Student: What surface of the target does this antibody Fv cover?

Tutor: A face of strands and adjoining loops on Rpo8, a DNA-directed RNA polymerase subunit from Caldisphaera. All structures and binding outcomes here are computed, and none has been measured.

Student: The target sequence is: MINIEAEVKEIIQSKLQGAKIVNASNGNTQIYFDLVQDMIKISEKDKIQIVIDENKPENLDIYDFCGHGYLVKPEEESRITILSLWGIIFQFEPPLGLKENTKYYLCLRKI

The starting Fv is: VH: EVKLVESGGGLVQPGGSRKLSCAASGFTFSDYAIAWVRQAPGKGPEWVAFINDHGTLKYYADTVTGRFTISRENAKNTLYLEMSSLRSEDTAMYYCARESEDLDEIDAMAYWGQGTSVTVSS VL: DVVMTQTPLSLPVSLGDQASISCRSSQSHLFSDVSDFLHWYLQKPGQSPKLLIYKVSNRASGVPDRFSGSGSGTDFTLKISRVEAEDLGVYFCSQSLLAPFTFGGGTKLEIK

Tutor: Numbering runs sequentially along each chain. Binder residues carry VH or VL; the rest are the target's.

Student: VH Asp107, in CDR-H3, lies against Tyr70 and hydrogen-bonds to it. What verdict would you give VH Asp107 to Met?

Tutor: Neutral; predicted binding is flat. Methionine trades Tyr70 for Trp86, apparently an even exchange. The starting design remains the reference, the best so far, on which each round builds.

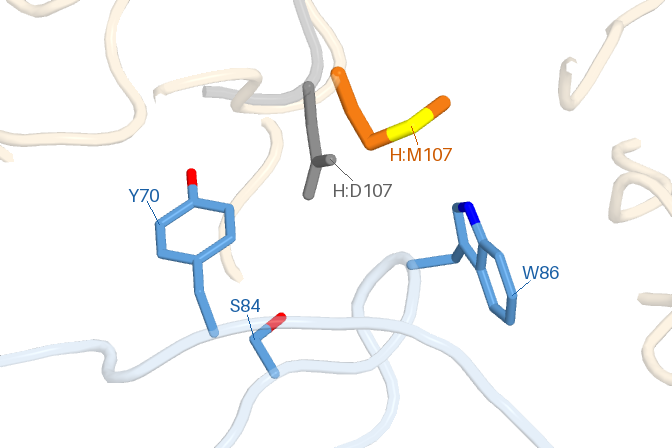
VH Asp107 to Met near Tyr70, Ser84 and Trp86, with the old side chain gray, the new orange and target residues blue. Throughout, dashed lines are the polar contacts of just the one model drawn; the text counts only contacts that most of the models share.

Student: Next come VH Thr56 to Val, VH Tyr59 to Phe, VL Leu30 to Thr and VL Phe37 to Asp. The originals respectively hydrogen-bond to Cys66's backbone, touch Val36 and Gln37, graze Gln91 and rest on Val72. Would this variant beat the reference?

Tutor: Probably not; it is predicted to fall short. Valine loses the backbone bond, phenylalanine meets Val36 and Ile88, threonine makes no lasting contact, and aspartate leaves Val72 to bond with Tyr70. Several losses could contribute.

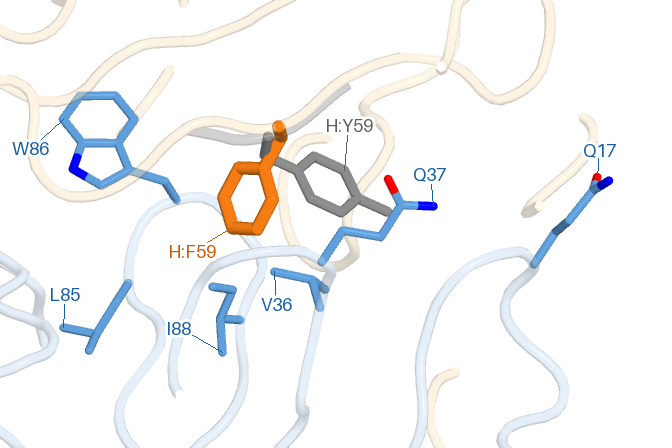
VH Tyr59 to Phe near Val36, Gln37 and Ile88.

Student: Take VH Tyr59 to Gly with VH Glu99 to Asn. The tyrosine touches Val36 and Gln37; the glutamate bonds to Trp86 and forms a salt bridge with Lys103. Stronger or weaker?

Tutor: Neither; it is modelled about on par, so the reference stays. Glycine only brushes Gln37 and asparagine has no stable contact, suggesting neither original is essential here.

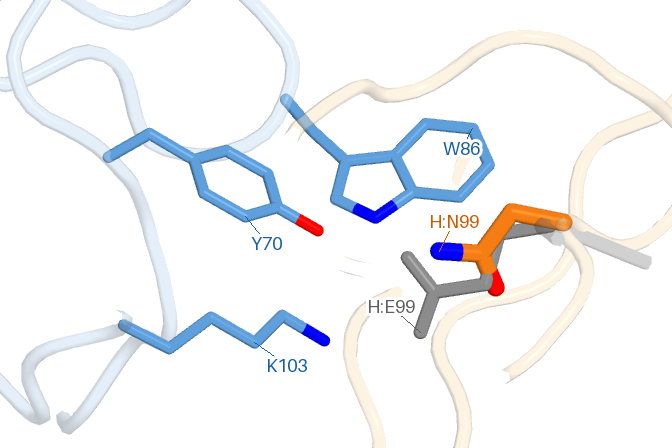
VH Glu99 to Asn near Tyr70, Trp86 and Lys103.

Student: Does VH Asp107 to Gln, replacing that partner of Tyr70, impair binding?

Tutor: No, it improves predicted binding and becomes the reference. Glutamine lies against both Tyr70 and Trp86 and hydrogen-bonds to Ser84 and Trp86's backbone. It likely benefits from more reach than aspartate and an amide that methionine lacks.

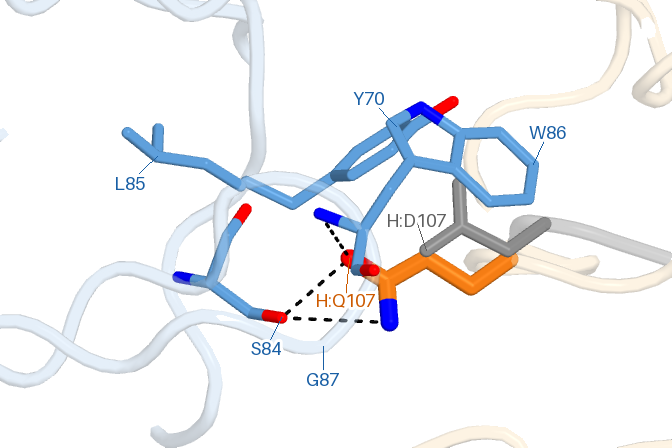
VH Asp107 to Gln near Tyr70, Ser84 and Trp86.

Student: VH Asp104 just grazes Asn101. Does mutating it to Thr enhance binding?

Tutor: No, computed binding is unaltered, and aspartate stays. Threonine also only grazes Asn101, probably too lightly to matter.

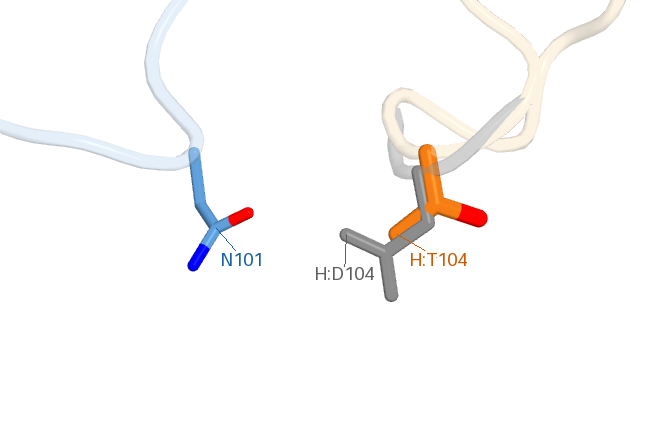
VH Asp104 to Thr near Asn101.

Student: Consider VH Leu57 to Ile, VH Lys58 to Arg, VH Leu103 to Ser and VL Ser28 to Gln. VH Leu57 touches Met39, Leu85 and Ile88; VH Lys58 skims Met39; VH Leu103 meets Tyr70, Asn101 and Lys103; VL Ser28 has no regular partner. Your verdict?

Tutor: Unfavourable; predicted binding goes down, so none is kept. Isoleucine contacts Met39, Phe65 and Ile88, arginine skims Val36 and Gln37, and neither serine nor glutamine engages the target. Lost packing at VH 103 is one possible cause.

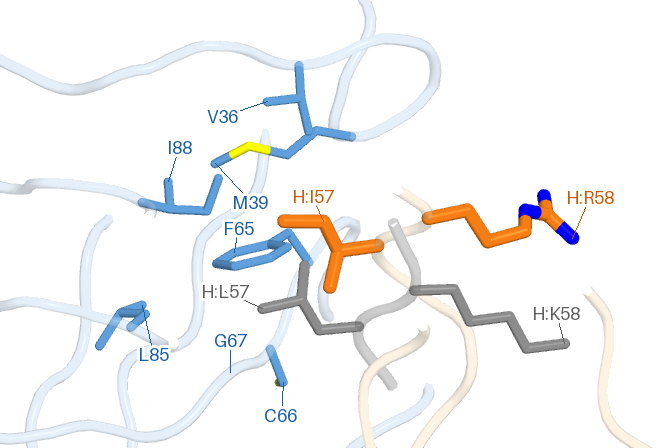
VH Leu57 to Ile and VH Lys58 to Arg near Val36, Met39, Phe65 and Ile88.

Student: VH Thr56 sits against Cys66, bonded to its backbone. Would VH Thr56 to Ile beat the reference?

Tutor: Probably not; it is expected to bind less well. Isoleucine touches Leu60 instead, and VH His54 comes away from Lys56. Like valine, it has no hydroxyl for the backbone bond, which is the likely cost.

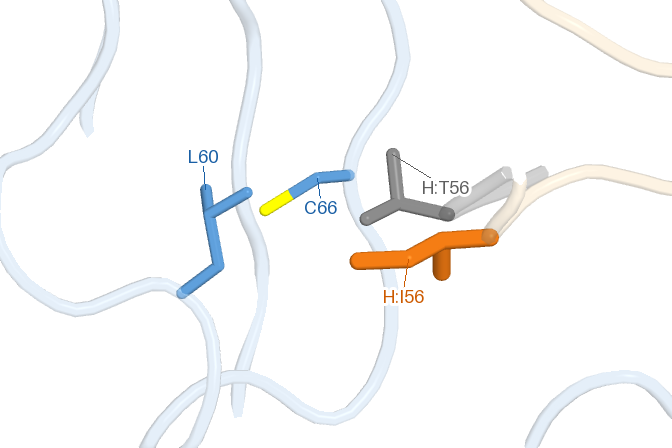
VH Thr56 to Ile near Leu60 and Cys66.

Student: Now VH Thr56 to Ser joins VH Ile106 to Phe, VH Ala108 to Val and VL His29 to Arg. Threonine bonds to Cys66, isoleucine touches Tyr70, alanine brushes Trp86, and histidine bonds to Asp34 while touching Ile89. Stronger or weaker?

Tutor: Stronger, by prediction, and all four enter the reference. Serine keeps the backbone bond and meets Phe65, phenylalanine stays on Tyr70, valine still brushes Trp86, and arginine forms a salt bridge with Asp34. That charge pairing plausibly helps, though no mutation is tested alone.

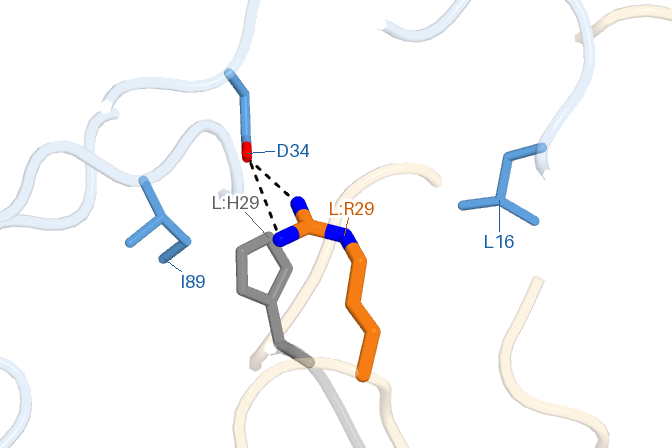
VL His29 to Arg near Leu16, Asp34 and Ile89.

Student: VL Leu30, in CDR-L1, now leans on Ile89. Does mutating it to Tyr impair binding?

Tutor: No; modelled binding is left intact. Tyrosine keeps Ile89 and bonds to Asp34, but contacts with Gln37 disappear elsewhere, perhaps cancelling the gain. Leucine stays.

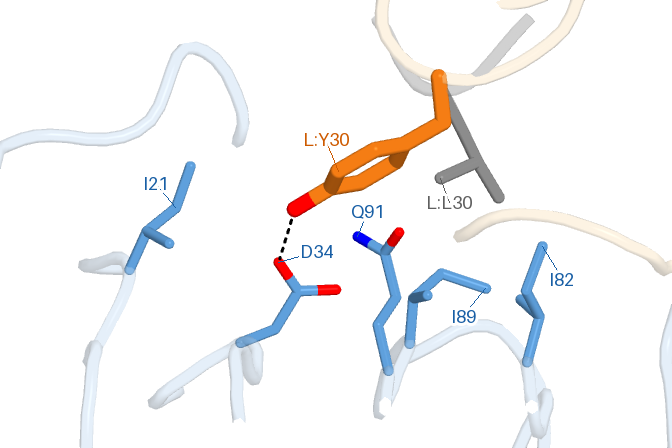
VL Leu30 to Tyr near Asp34 and Ile89.

Student: VH Asn52, in CDR-H2, bonds to Cys66's backbone. Does VH Asn52 to His enhance binding?

Tutor: No, predicted binding is unchanged, as is the reference. Histidine bonds to His68's backbone instead and nestles against Gly67, Leu85 and Trp86. The contacts don't explain why that extra packing earns nothing.

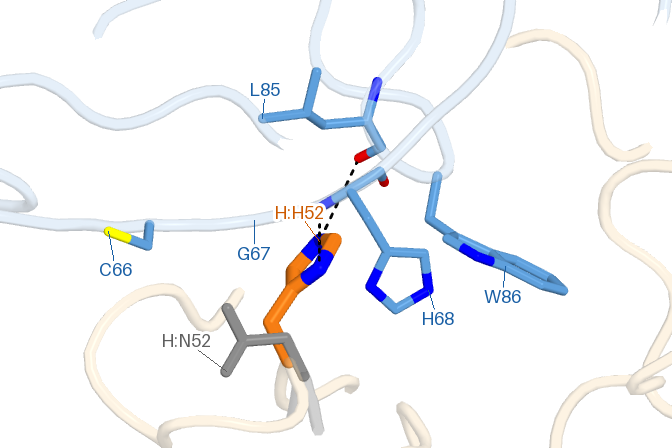
VH Asn52 to His near Cys66, His68 and Trp86.

Student: VL Phe37 rests on Val72. How would you judge VL Phe37 to Tyr?

Tutor: Neutral; computed binding is flat, so phenylalanine remains. Tyrosine keeps the packing and bonds to Val72's backbone, which may only repay the cost of taking its hydroxyl out of water.

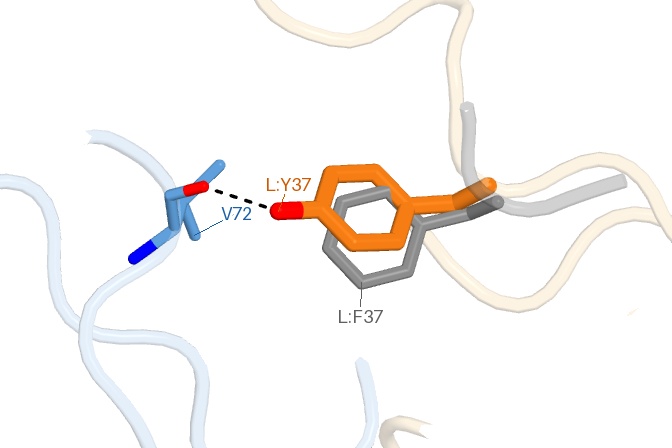
VL Phe37 to Tyr beside Val72.

Student: VH Glu99 now bonds to His68 and touches Trp86, while VH Gln107 engages Tyr70, Ser84 and Trp86. Would VH Glu99 to Asn with VH Gln107 to Gly beat the reference?

Tutor: No; it is predicted to fall far short. Asparagine scarcely reaches Trp86, and glycine holds nothing. Losing glutamine is the likelier cause, since asparagine is tolerated in round three, albeit in a different background.

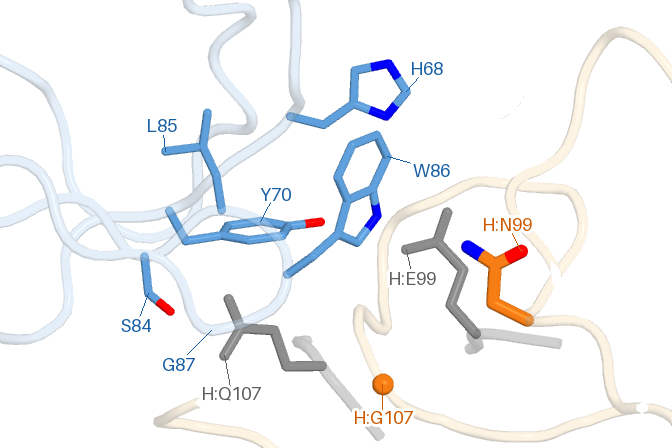
VH Gln107 to Gly and VH Glu99 to Asn near His68, Tyr70, Ser84 and Trp86.

Student: VH Leu103 touches Tyr70 and Asn101, and VL Ser96 has no consistent contact. Is VH Leu103 to Pro with VL Ser96 to Ala stronger or weaker?

Tutor: Stronger in the model, and both carry forward. Proline's backbone hydrogen-bonds to Tyr70, alanine grazes Ser84, and VH Phe106 picks up Asn101. Proline may stiffen CDR-H3 in a useful shape, but the pair's effects can't be separated.

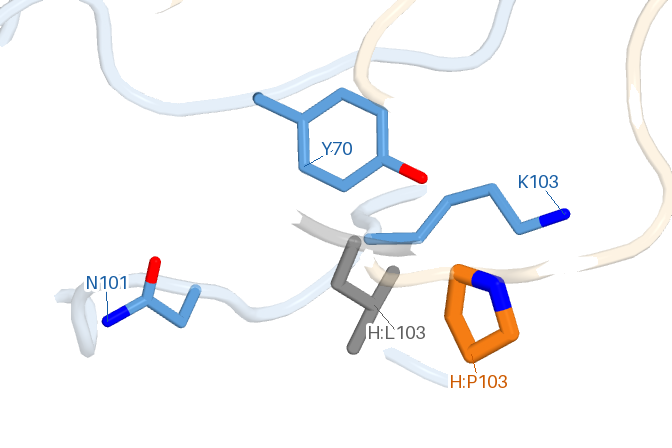
VH Leu103 to Pro near Tyr70, Asn101 and Lys103.

Student: VH Ala33 currently lacks a firm contact, and VL Ser32 skims Val72 and Lys73. Does VH Ala33 to Asn with VL Ser32 to Leu enhance binding?

Tutor: Yes, it enhances predicted binding, giving a new reference. Asparagine settles against Trp86, and leucine covers the hydrophobic Val72 and Ile82. Either or both may help by filling space the smaller residues leave open.

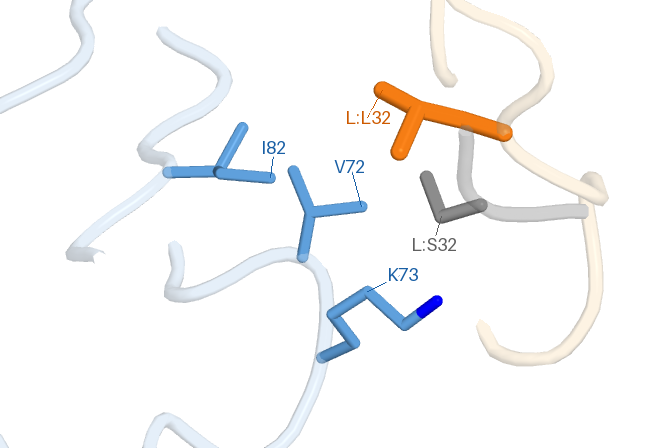
VL Ser32 to Leu near Val72, Lys73 and Ile82.

Student: VH Asp104 now has no lasting contact. Does mutating it to Glu impair binding?

Tutor: No; expected binding is intact, and the reference stands. Glutamate finds no partner either, so its extra length seems irrelevant.

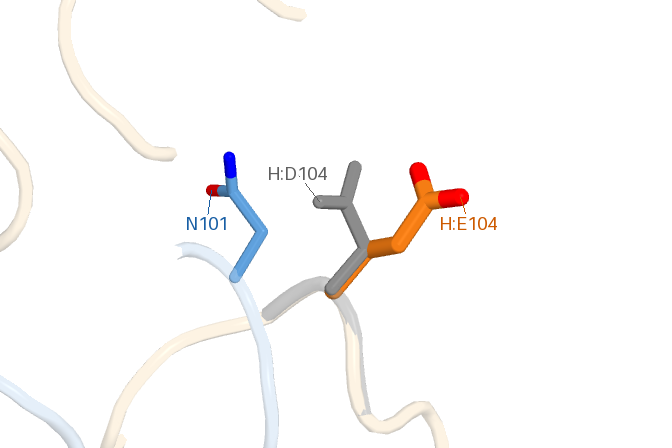
VH Asp104 to Glu near Asn101.

Student: Which design is best overall?

Tutor: The one from round fourteen, predicted to bind far better than the start, with a confidently modelled interface. Its VH gains Asn33, Ser56, Pro103, Phe106, Gln107 and Val108, and its VL gains Arg29, Leu32 and Ala96.

Its sequence is: VH: EVKLVESGGGLVQPGGSRKLSCAASGFTFSDYNIAWVRQAPGKGPEWVAFINDHGSLKYYADTVTGRFTISRENAKNTLYLEMSSLRSEDTAMYYCARESEDPDEFQVMAYWGQGTSVTVSS VL: DVVMTQTPLSLPVSLGDQASISCRSSQSRLFLDVSDFLHWYLQKPGQSPKLLIYKVSNRASGVPDRFSGSGSGTDFTLKISRVEAEDLGVYFCSQALLAPFTFGGGTKLEIK

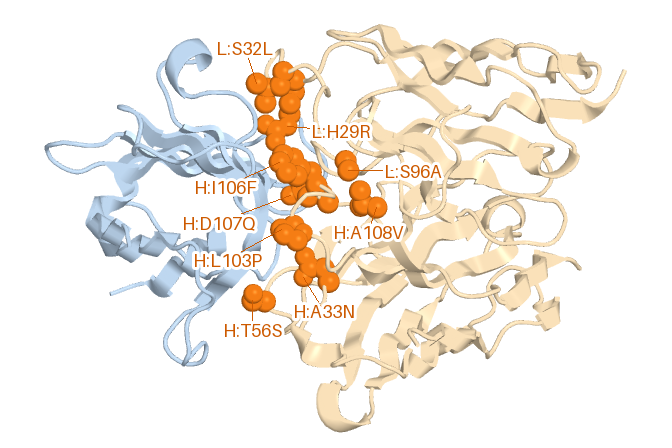
The final complex, with the target pale blue, the binder pale orange and mutated side chains as orange spheres.

Student: What does this target want from a binder?

Tutor: The predictions favour close packing around Trp86 and Tyr70, supported by hydrogen bonds to the target's backbone. The clearest case is glutamine at VH 107, which supplies both. Aromatic rings flank it: VH Phe50 and VL Phe101 on Trp86, and VH Phe106 on Tyr70. At VH 56, they favour a small hydroxyl side chain for Cys66.

With less certainty, because these mutations come in groups, they favour a positive charge at VL 29 facing Asp34, a hydrophobic residue at VL 32 over Val72 and Ile82, asparagine at VH 33, proline at VH 103, and an aromatic ring over aspartate at VL 37.

They argue against purely hydrophobic branched residues at VH 56 and against shortening VH 107 and VH 99 together. An added hydrogen bond, as at VL 30 or VL 37, need not improve predicted binding.